Side-chain substitutions in a minibinder against a TnsA endonuclease domain protein

The target was a TnsA endonuclease N-terminal domain-containing protein from Pseudomonadota, and the sequence used may represent a single domain of it. Its binding site was a mostly helical surface, with leucine, valine and phenylalanine side chains lying beside charged and polar ones.

Target sequence: MHARRESRMSVRKVITRRSNHFRTYIPSIKNGRPTPCESMLEGMFARFCEVSPLVRSYEVQPERVTLDFGDHTERYVPDMHVQLATGKDVWVEVKPTVRLRSPRVAKRMAAAKAQFAAMGREFRVVTDAVLSTQPRAANILELMYHRREPLSLADASNLRTFLMNARLETVADLSALVGDLEAWRLLGLGIVGIDLDLPITSNSAIYLRGGHRHADIFA

Starting design, a helical minibinder of 92 residues: MLTERERQFAALLMNIARLLIRRALRPSSYGQLDELRRRALKLGPDELYELVKETIRSLAEAGAFEGDNEAIAEALTESIEKRFDAMKAAMQ

A model of the two together, with the target as the first chain:
Amino acid sequence: MHARRESRMSVRKVITRRSNHFRTYIPSIKNGRPTPCESMLEGMFARFCEVSPLVRSYEVQPERVTLDFGDHTERYVPDMHVQLATGKDVWVEVKPTVRLRSPRVAKRMAAAKAQFAAMGREFRVVTDAVLSTQPRAANILELMYHRREPLSLADASNLRTFLMNARLETVADLSALVGDLEAWRLLGLGIVGIDLDLPITSNSAIYLRGGHRHADIFA
Amino acid sequence: MLTERERQFAALLMNIARLLIRRALRPSSYGQLDELRRRALKLGPDELYELVKETIRSLAEAGAFEGDNEAIAEALTESIEKRFDAMKAAMQ
Repeated sequence: MHARRESRMSVRKVITRRSNHFRTYIPSIKNGRPTPCESMLEGMFARFCEVSPLVRSYEVQPERVTLDFGDHTERYVPDMHVQLATGKDVWVEVKPTVRLRSPRVAKRMAAAKAQFAAMGREFRVVTDAVLSTQPRAANILELMYHRREPLSLADASNLRTFLMNARLETVADLSALVGDLEAWRLLGLGIVGIDLDLPITSNSAIYLRGGHRHADIFA
Repeated sequence: MLTERERQFAALLMNIARLLIRRALRPSSYGQLDELRRRALKLGPDELYELVKETIRSLAEAGAFEGDNEAIAEALTESIEKRFDAMKAAMQ
């Protein structure tokens, strides 16, 4: 009788099948193609990576590693690999805070951190406590809606220089000059920045260099 | 002979115009934006402004917009006029 082998194969197939059924695609100008995400929280992280000037690029399910528990091993695939604008690399697991209360999950995350450290790599767990912070989460979602139709580097440079000479201070000033549609496109693209940790209003301060401002979740 | 400020003004006007027109166009007509870009090369802001208005009118006559082409052309022309006037005032 092969019950143990059949049972393990059946469980893996069910888990894999259920995991593959919950996929969303997050648009990505930075990566040049949509990012497939397998949970709502992963989608929130992908949107943060897309909007943040701290992130150069990001990749889902970058590689498989082996976690060593002494008495057995387990395969593990981190949710994301993030390349920061500084050139630093971070491997990320995106996980609800409630799941980290499980001793088993906490042990697995510690084993993952240890394994990546042994490979000379930084590993982080990012949770809903960070990703659901308001107003940042809502602001990012709205900016993603407007993040379309990118500009060439030359066009962005010319545009930014014209805007700097126009002495713009607020979202309202930007909108009065370029119109609401273009203003929000420039915010969505991050060519004009806003403080993501504050509500976006017509009086919000804008930044013509350095993109959006926000608390650094990679610190 | 365009000054640097005139080139930057024209570049911004072109980006706004392409955005507004593209969002109103049927997808099958997106190629018309490449022609606008080619005709706009080396034009100053005043010449580009007139070219953009002419382009909007021509696209509407050809039925290139998704929806009521005459109403869309009127709305787009009004928007372009507002942006041009605002940018011209900002240069002063």

All structures and binding effects described here were predicted by computation, and none was measured in a laboratory.

The starting binder used its first and fourth helices. On the first, Q8, F9 and L12 gathered around target F162, with L12 also reaching target L159 and V178. Farther along, N15 lay against target L151, and R22 and R23 formed salt bridges with target E149. On the fourth, R83 hydrogen-bonded to the target backbone at A176 and L177, while M87 and M91 touched target F162. Each trial altered the working design, meaning the best binder so far, and was compared with it.

Trial 1 introduced N15H/L20A in the first helix, a pair expected to weaken the complex greatly. Binder N15 had rested on target L151, and L20 had only grazed target L181. The variant could not be placed reliably on the target, so neither substitution could be singled out as the cause. The starting design was retained.

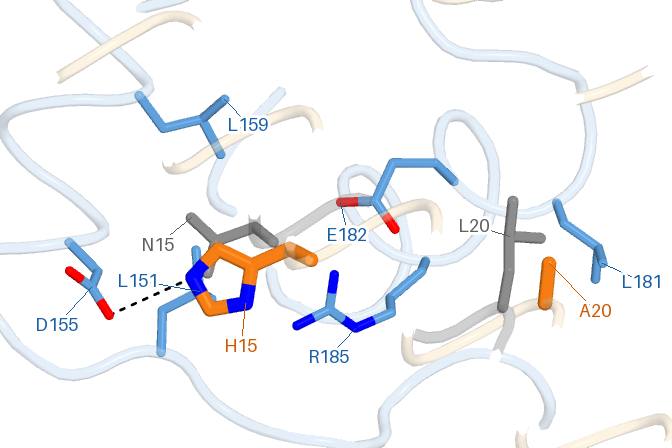
N15H/L20A near target L151, L181, E182 and R185, with old side chains in gray, new ones in orange and target residues in blue. Dashes in these pictures mark polar contacts in a single prediction; the text follows the consensus of the predictions, so the two can differ.

Trial 2 tested Q8L, which was predicted to make the binder stick more tightly. Leucine met the same target residues as glutamine had: N158, T161 and F162. A nonpolar side chain may have suited the ring of F162 and the methyl group of T161 in this setting, although the unchanged contacts offered no firm explanation. Q8L entered the working design.

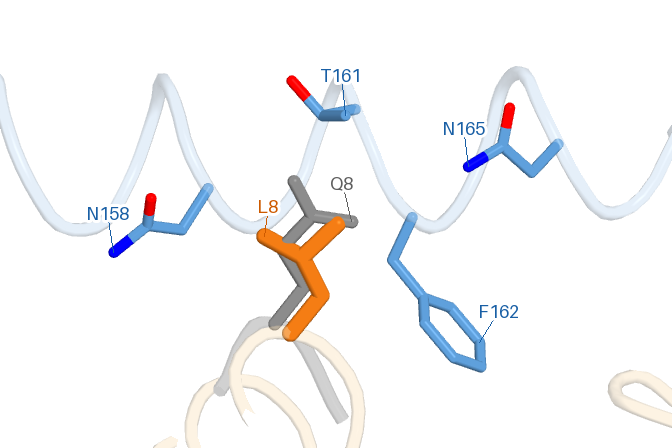
Q8L beside target N158, T161 and F162.

Trial 3 made L8Q/N69Q, which weakened the modelled association relative to the working design. Binder position 8 again kept its neighbours, and position 69, in the fourth helix, had no lasting contact with the target as either residue. The loss was consistent with undoing the previous gain, though an effect of N69Q could not be excluded. Both substitutions were discarded.

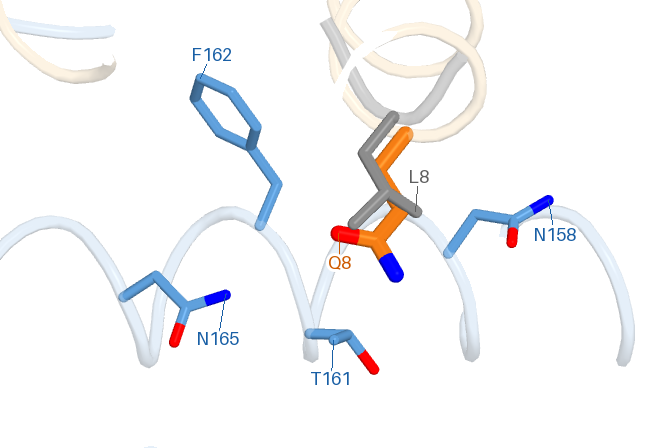
L8Q beside target N158, T161 and F162.

For trial 4, N15F/L19G in the first helix, the computed verdict was greatly improved binding. In the working design, N15 had hydrogen-bonded to target E182 and R185. Phenylalanine lay against these residues and also against target L151, L159 and L186. One helical turn away, binder L19 had contacted target L181, E182 and R185, whereas glycine scarcely brushed the latter pair. Binder R23 also switched its salt bridge from target E149 to E182, and binder I16 lost contact with E182.

A plausible reading was that the ring buried itself among the target leucines while glycine made room for a closer fit, although this trial could not divide the credit. Both substitutions were carried forward.

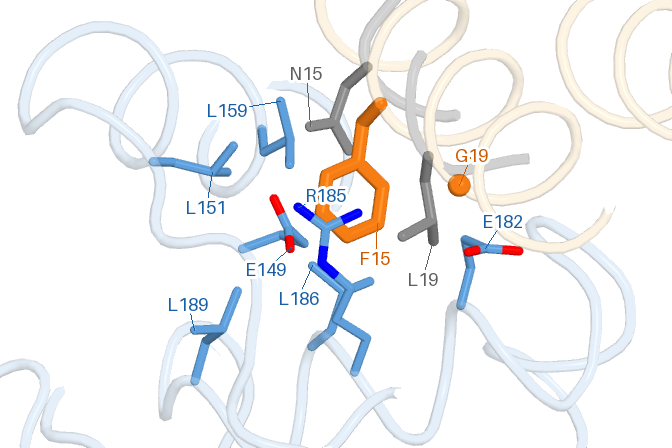
N15F/L19G with target L151, L159, E182, R185 and L186.

Trial 5, R23W/G67F, gave a large loss of predicted affinity. Binder R23 had leaned on target L181 and paired with target E182, while G67 sat in a loop without persistent target contact. No dependable bound structure emerged for the variant. Tryptophan cannot form a salt bridge, which may have mattered, but replacing a flexible loop glycine could also have strained the binder. Neither change was kept.

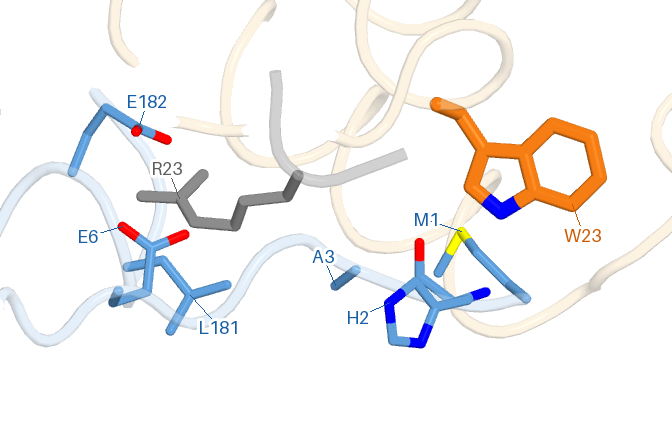
R23W laid onto the earlier design's pose, with target L181, E182 and nearby N-terminal residues.

In trial 6, with R22G in place, predicted binding was about the same as for the working design. This first-helix arginine had lain against target E149 and formed a salt bridge with it, and glycine gave up both interactions. The bridge therefore appeared dispensable, as ion pairs often are when water competes for the charges. The working design stayed as it was.

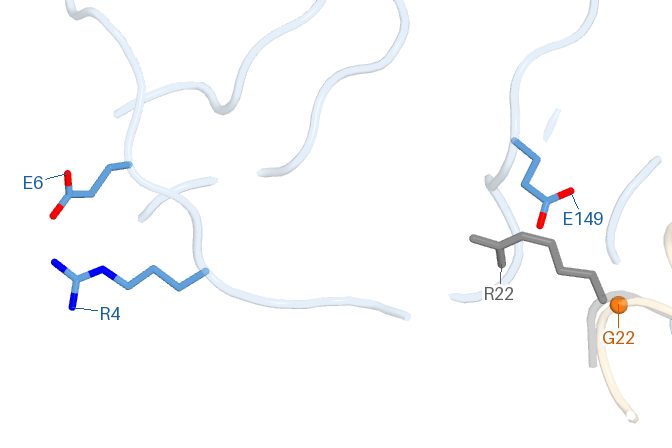
R22G near target R4, E6 and E149.

Trial 7 combined L8Q/R22G, which was expected to strengthen the complex. Binder Q8 touched target N158, T161 and F162 just as leucine had, and G22 again lacked the link to target E149. Elsewhere, binder A11 gained contact with target N158 and L159, and F15 reached target L189, while M87 left target L177.

Because R22G alone had been neutral, the comparison pointed to the return of glutamine, even though leucine had been preferred earlier. The local contacts did not explain this reversal. Perhaps the intervening substitutions had changed how the helix sat. Both changes were adopted, leaving a working design with F15, G19, G22 and the original Q8.

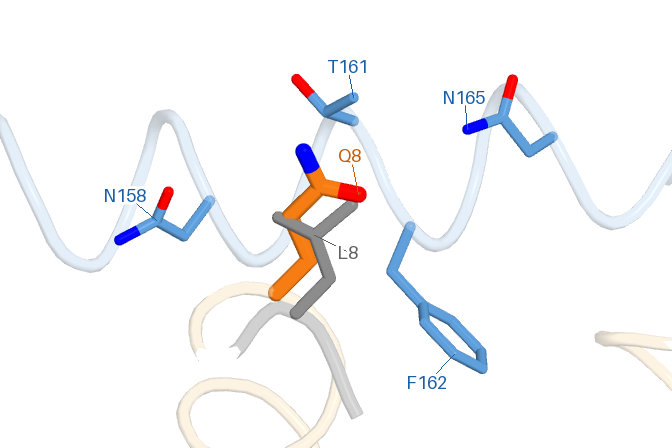
L8Q with target N158, T161, F162 and N165.

Trial 8 tested F15S/R83M, which was predicted to make the binder stick far less tightly. Binder F15 had occupied the leucine-rich patch, with its backbone hydrogen-bonded to target R185. Binder R83 had hydrogen-bonded to the target backbone at S175, A176 and L177. Serine offers little nonpolar surface and the methionine side chain cannot donate such bonds, so either change could have been costly. The variant had no trustworthy placement to settle the matter and was dropped.

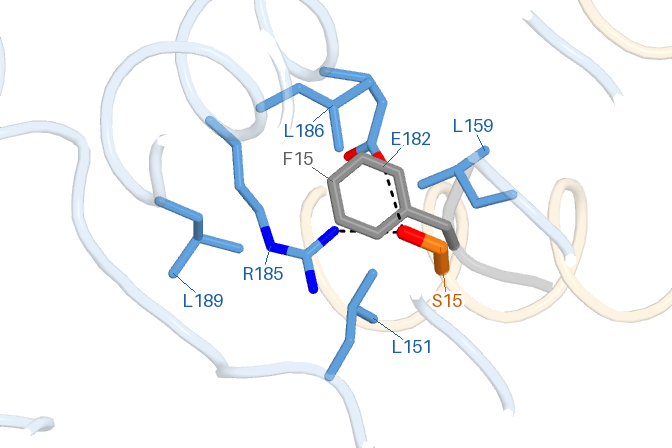
F15S among target L151, L159, L186 and L189.

Trial 9 made L12F/R83F, which greatly weakened the modelled association. Binder L12 had fitted among target L159, F162 and V178, where a larger ring may have been crowded. Phenylalanine at binder position 83 also lacked arginine's hydrogen-bond donors. Both explanations remained conjecture because the variant's position on the target was uncertain, and the working design stood.

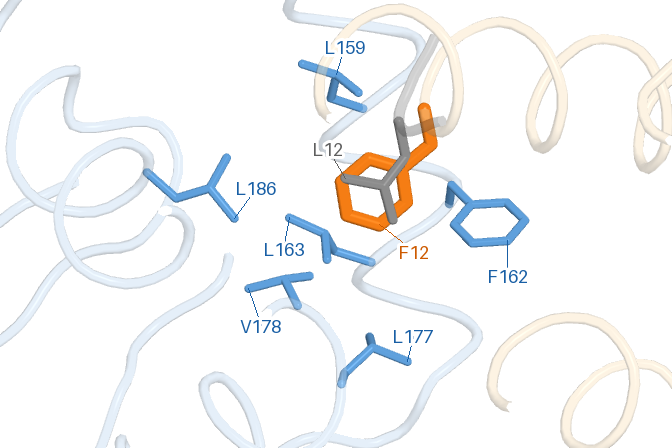
L12F among target L159, F162, L163 and V178.

For trial 10, F15N/R26K, the computed verdict was much poorer binding. The variant yielded no reliable complex and was set aside. Binder R26 was a loop residue without sustained target contact, and lysine preserved its charge. The likelier cause was thus the exchange of the F15 ring for a small polar amide beside the target leucines, although that change was not tested alone.

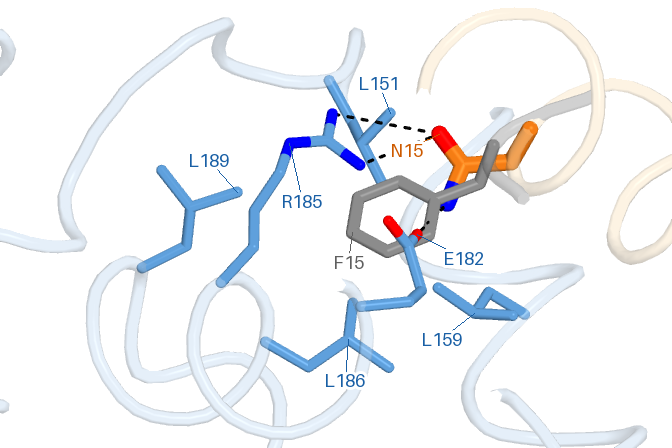
F15N with target L151, L159, E182, R185 and L186.

Trial 11, F15Y, left predicted affinity roughly level. Tyrosine kept most of the ring's contacts, lost target L189 and added a hydrogen bond to the backbone of target E182. Binder L12 gained target L163 and binder R37 paired with target D155, but R83 lost its bond to the backbone of target L177. The site seemed to tolerate a ring of similar shape, with gains and losses perhaps cancelling. F15 was retained.

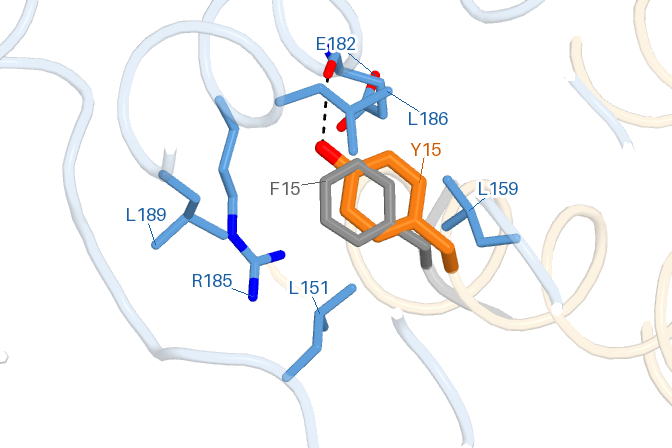
F15Y with target L151, L159, E182, L186 and L189.

In trial 12, with F15W in place, predicted binding was far weaker than for the working design. Tryptophan still met target L151, L159, E182, R185 and L186, but not L189. Binder A11 lost target L159, while M87 regained target L177. These modest shifts did not fully explain so large a loss, particularly as tyrosine had given up L189 without penalty. The bulkier indole may have fitted poorly and displaced the helix, and it was not adopted.

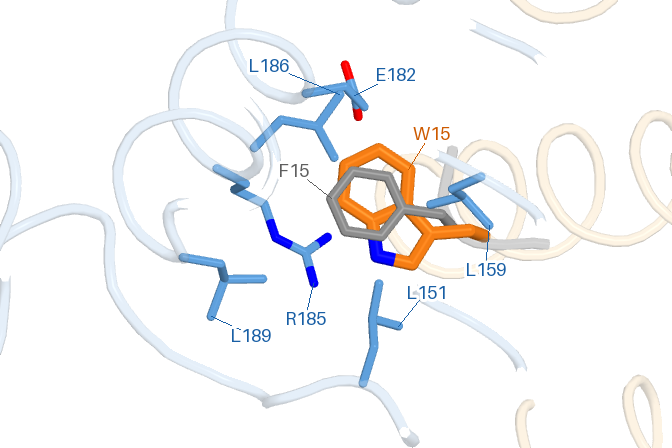
F15W among target L151, L159, L186 and L189.

Trial 13 introduced F15D/L20F, a pair expected to weaken the complex greatly. No credible bound arrangement was obtained. Aspartate would have replaced the ring with a negative charge near the target leucines and the like-charged target E182, a probable mismatch. Binder L20 had only skimmed E182, and the effect of enlarging it could not be separated. The pair was rejected.

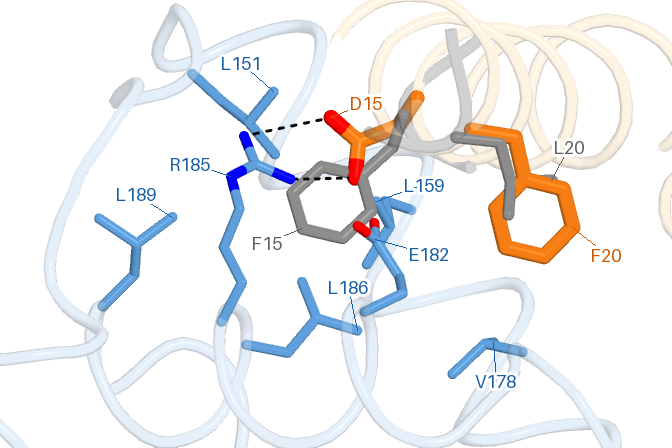
F15D/L20F with target L151, L159, V178, E182 and L186.

Trial 14 tested G19L, which was predicted to make the binder stick much less tightly. Leucine pressed against target E182 and R185, which glycine had hardly touched. However, binder F15 lost target L189, and R83 traded its bonds to the backbone of target A176 and L177 for one to V178. This single substitution showed that glycine mattered in the design containing F15, probably because added bulk kept the helix from seating properly. G19 stayed.

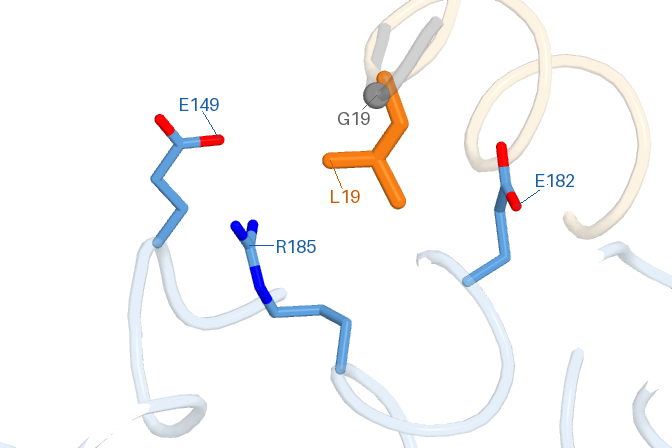
G19L near target E149, E182 and R185.

Trial 15 made M91L, which did not appreciably alter the modelled association. At the end of the binder's fourth helix, both methionine and leucine rested against target F162. Either nonpolar side chain apparently served, and M91 was kept.

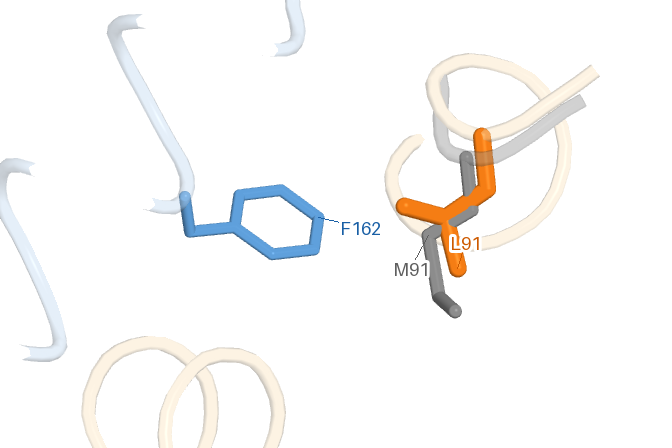
M91L beside target F162.

For trial 16, A11V/R83L, the computed verdict was greatly worsened binding. Valine at binder position 11 kept target N158 but exchanged the nonpolar target L159 for the charged D155. Leucine at position 83 still touched target V178 and G179 but lost L177 and all of arginine's hydrogen bonds to the target backbone. Binder F15 also lost target L189. The missing bonds, crowding by valine, or both could have been responsible, and neither substitution was kept.

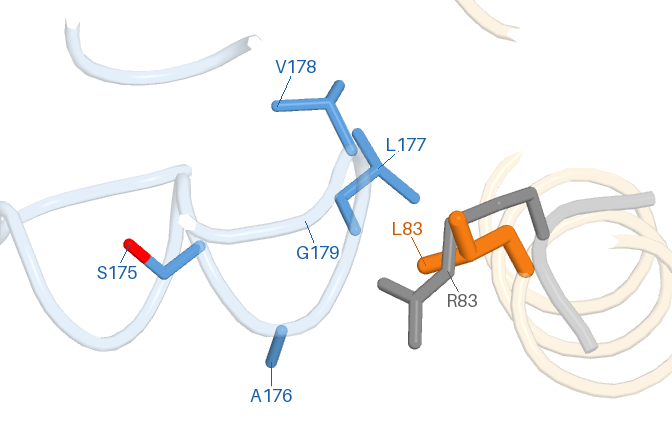
R83L beside target S175, A176, L177, V178 and G179.

The best design overall came from trial 7. It differed from the start by N15F/L19G/R22G and was predicted to bind far better, with a confidently modelled interface.

Final design: MLTERERQFAALLMFIARGLIGRALRPSSYGQLDELRRRALKLGPDELYELVKETIRSLAEAGAFEGDNEAIAEALTESIEKRFDAMKAAMQ

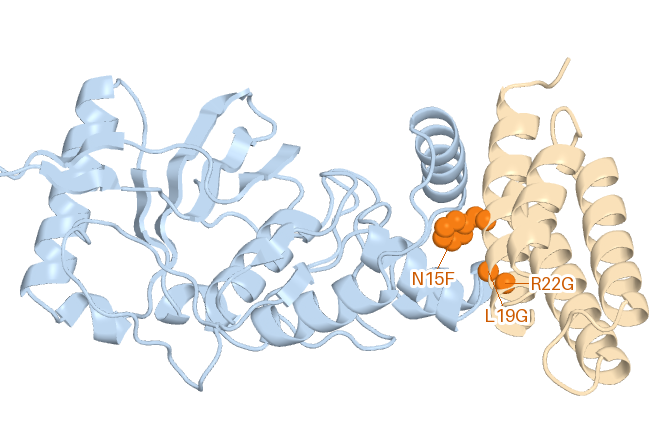
The whole final complex, with the target in pale blue, the binder in pale orange and the side chains that differ from the start as orange spheres.

Taken together, the predictions favored phenylalanine or tyrosine at binder position 15, set against target L151, L159 and L186, with glycine at position 19. They disfavored tryptophan at 15 and, alongside F15, leucine at 19. Small polar or acidic replacements for F15 also fared badly, though always in combination with another substitution. Binder position 22 did not need its arginine, position 91 accepted methionine or leucine, and the preference at position 8 depended on the surrounding sequence.

With less certainty, since they were changed only in pairs, the predictions favored keeping a small A11 and an aliphatic L12 near target L159, a positive R23 opposite target E182, and R83 donating hydrogen bonds to the target backbone from S175 to L177. The favored binder thus placed a single aromatic ring in the target's leucine patch, avoided bulk one turn away, and flanked its nonpolar contacts with arginines.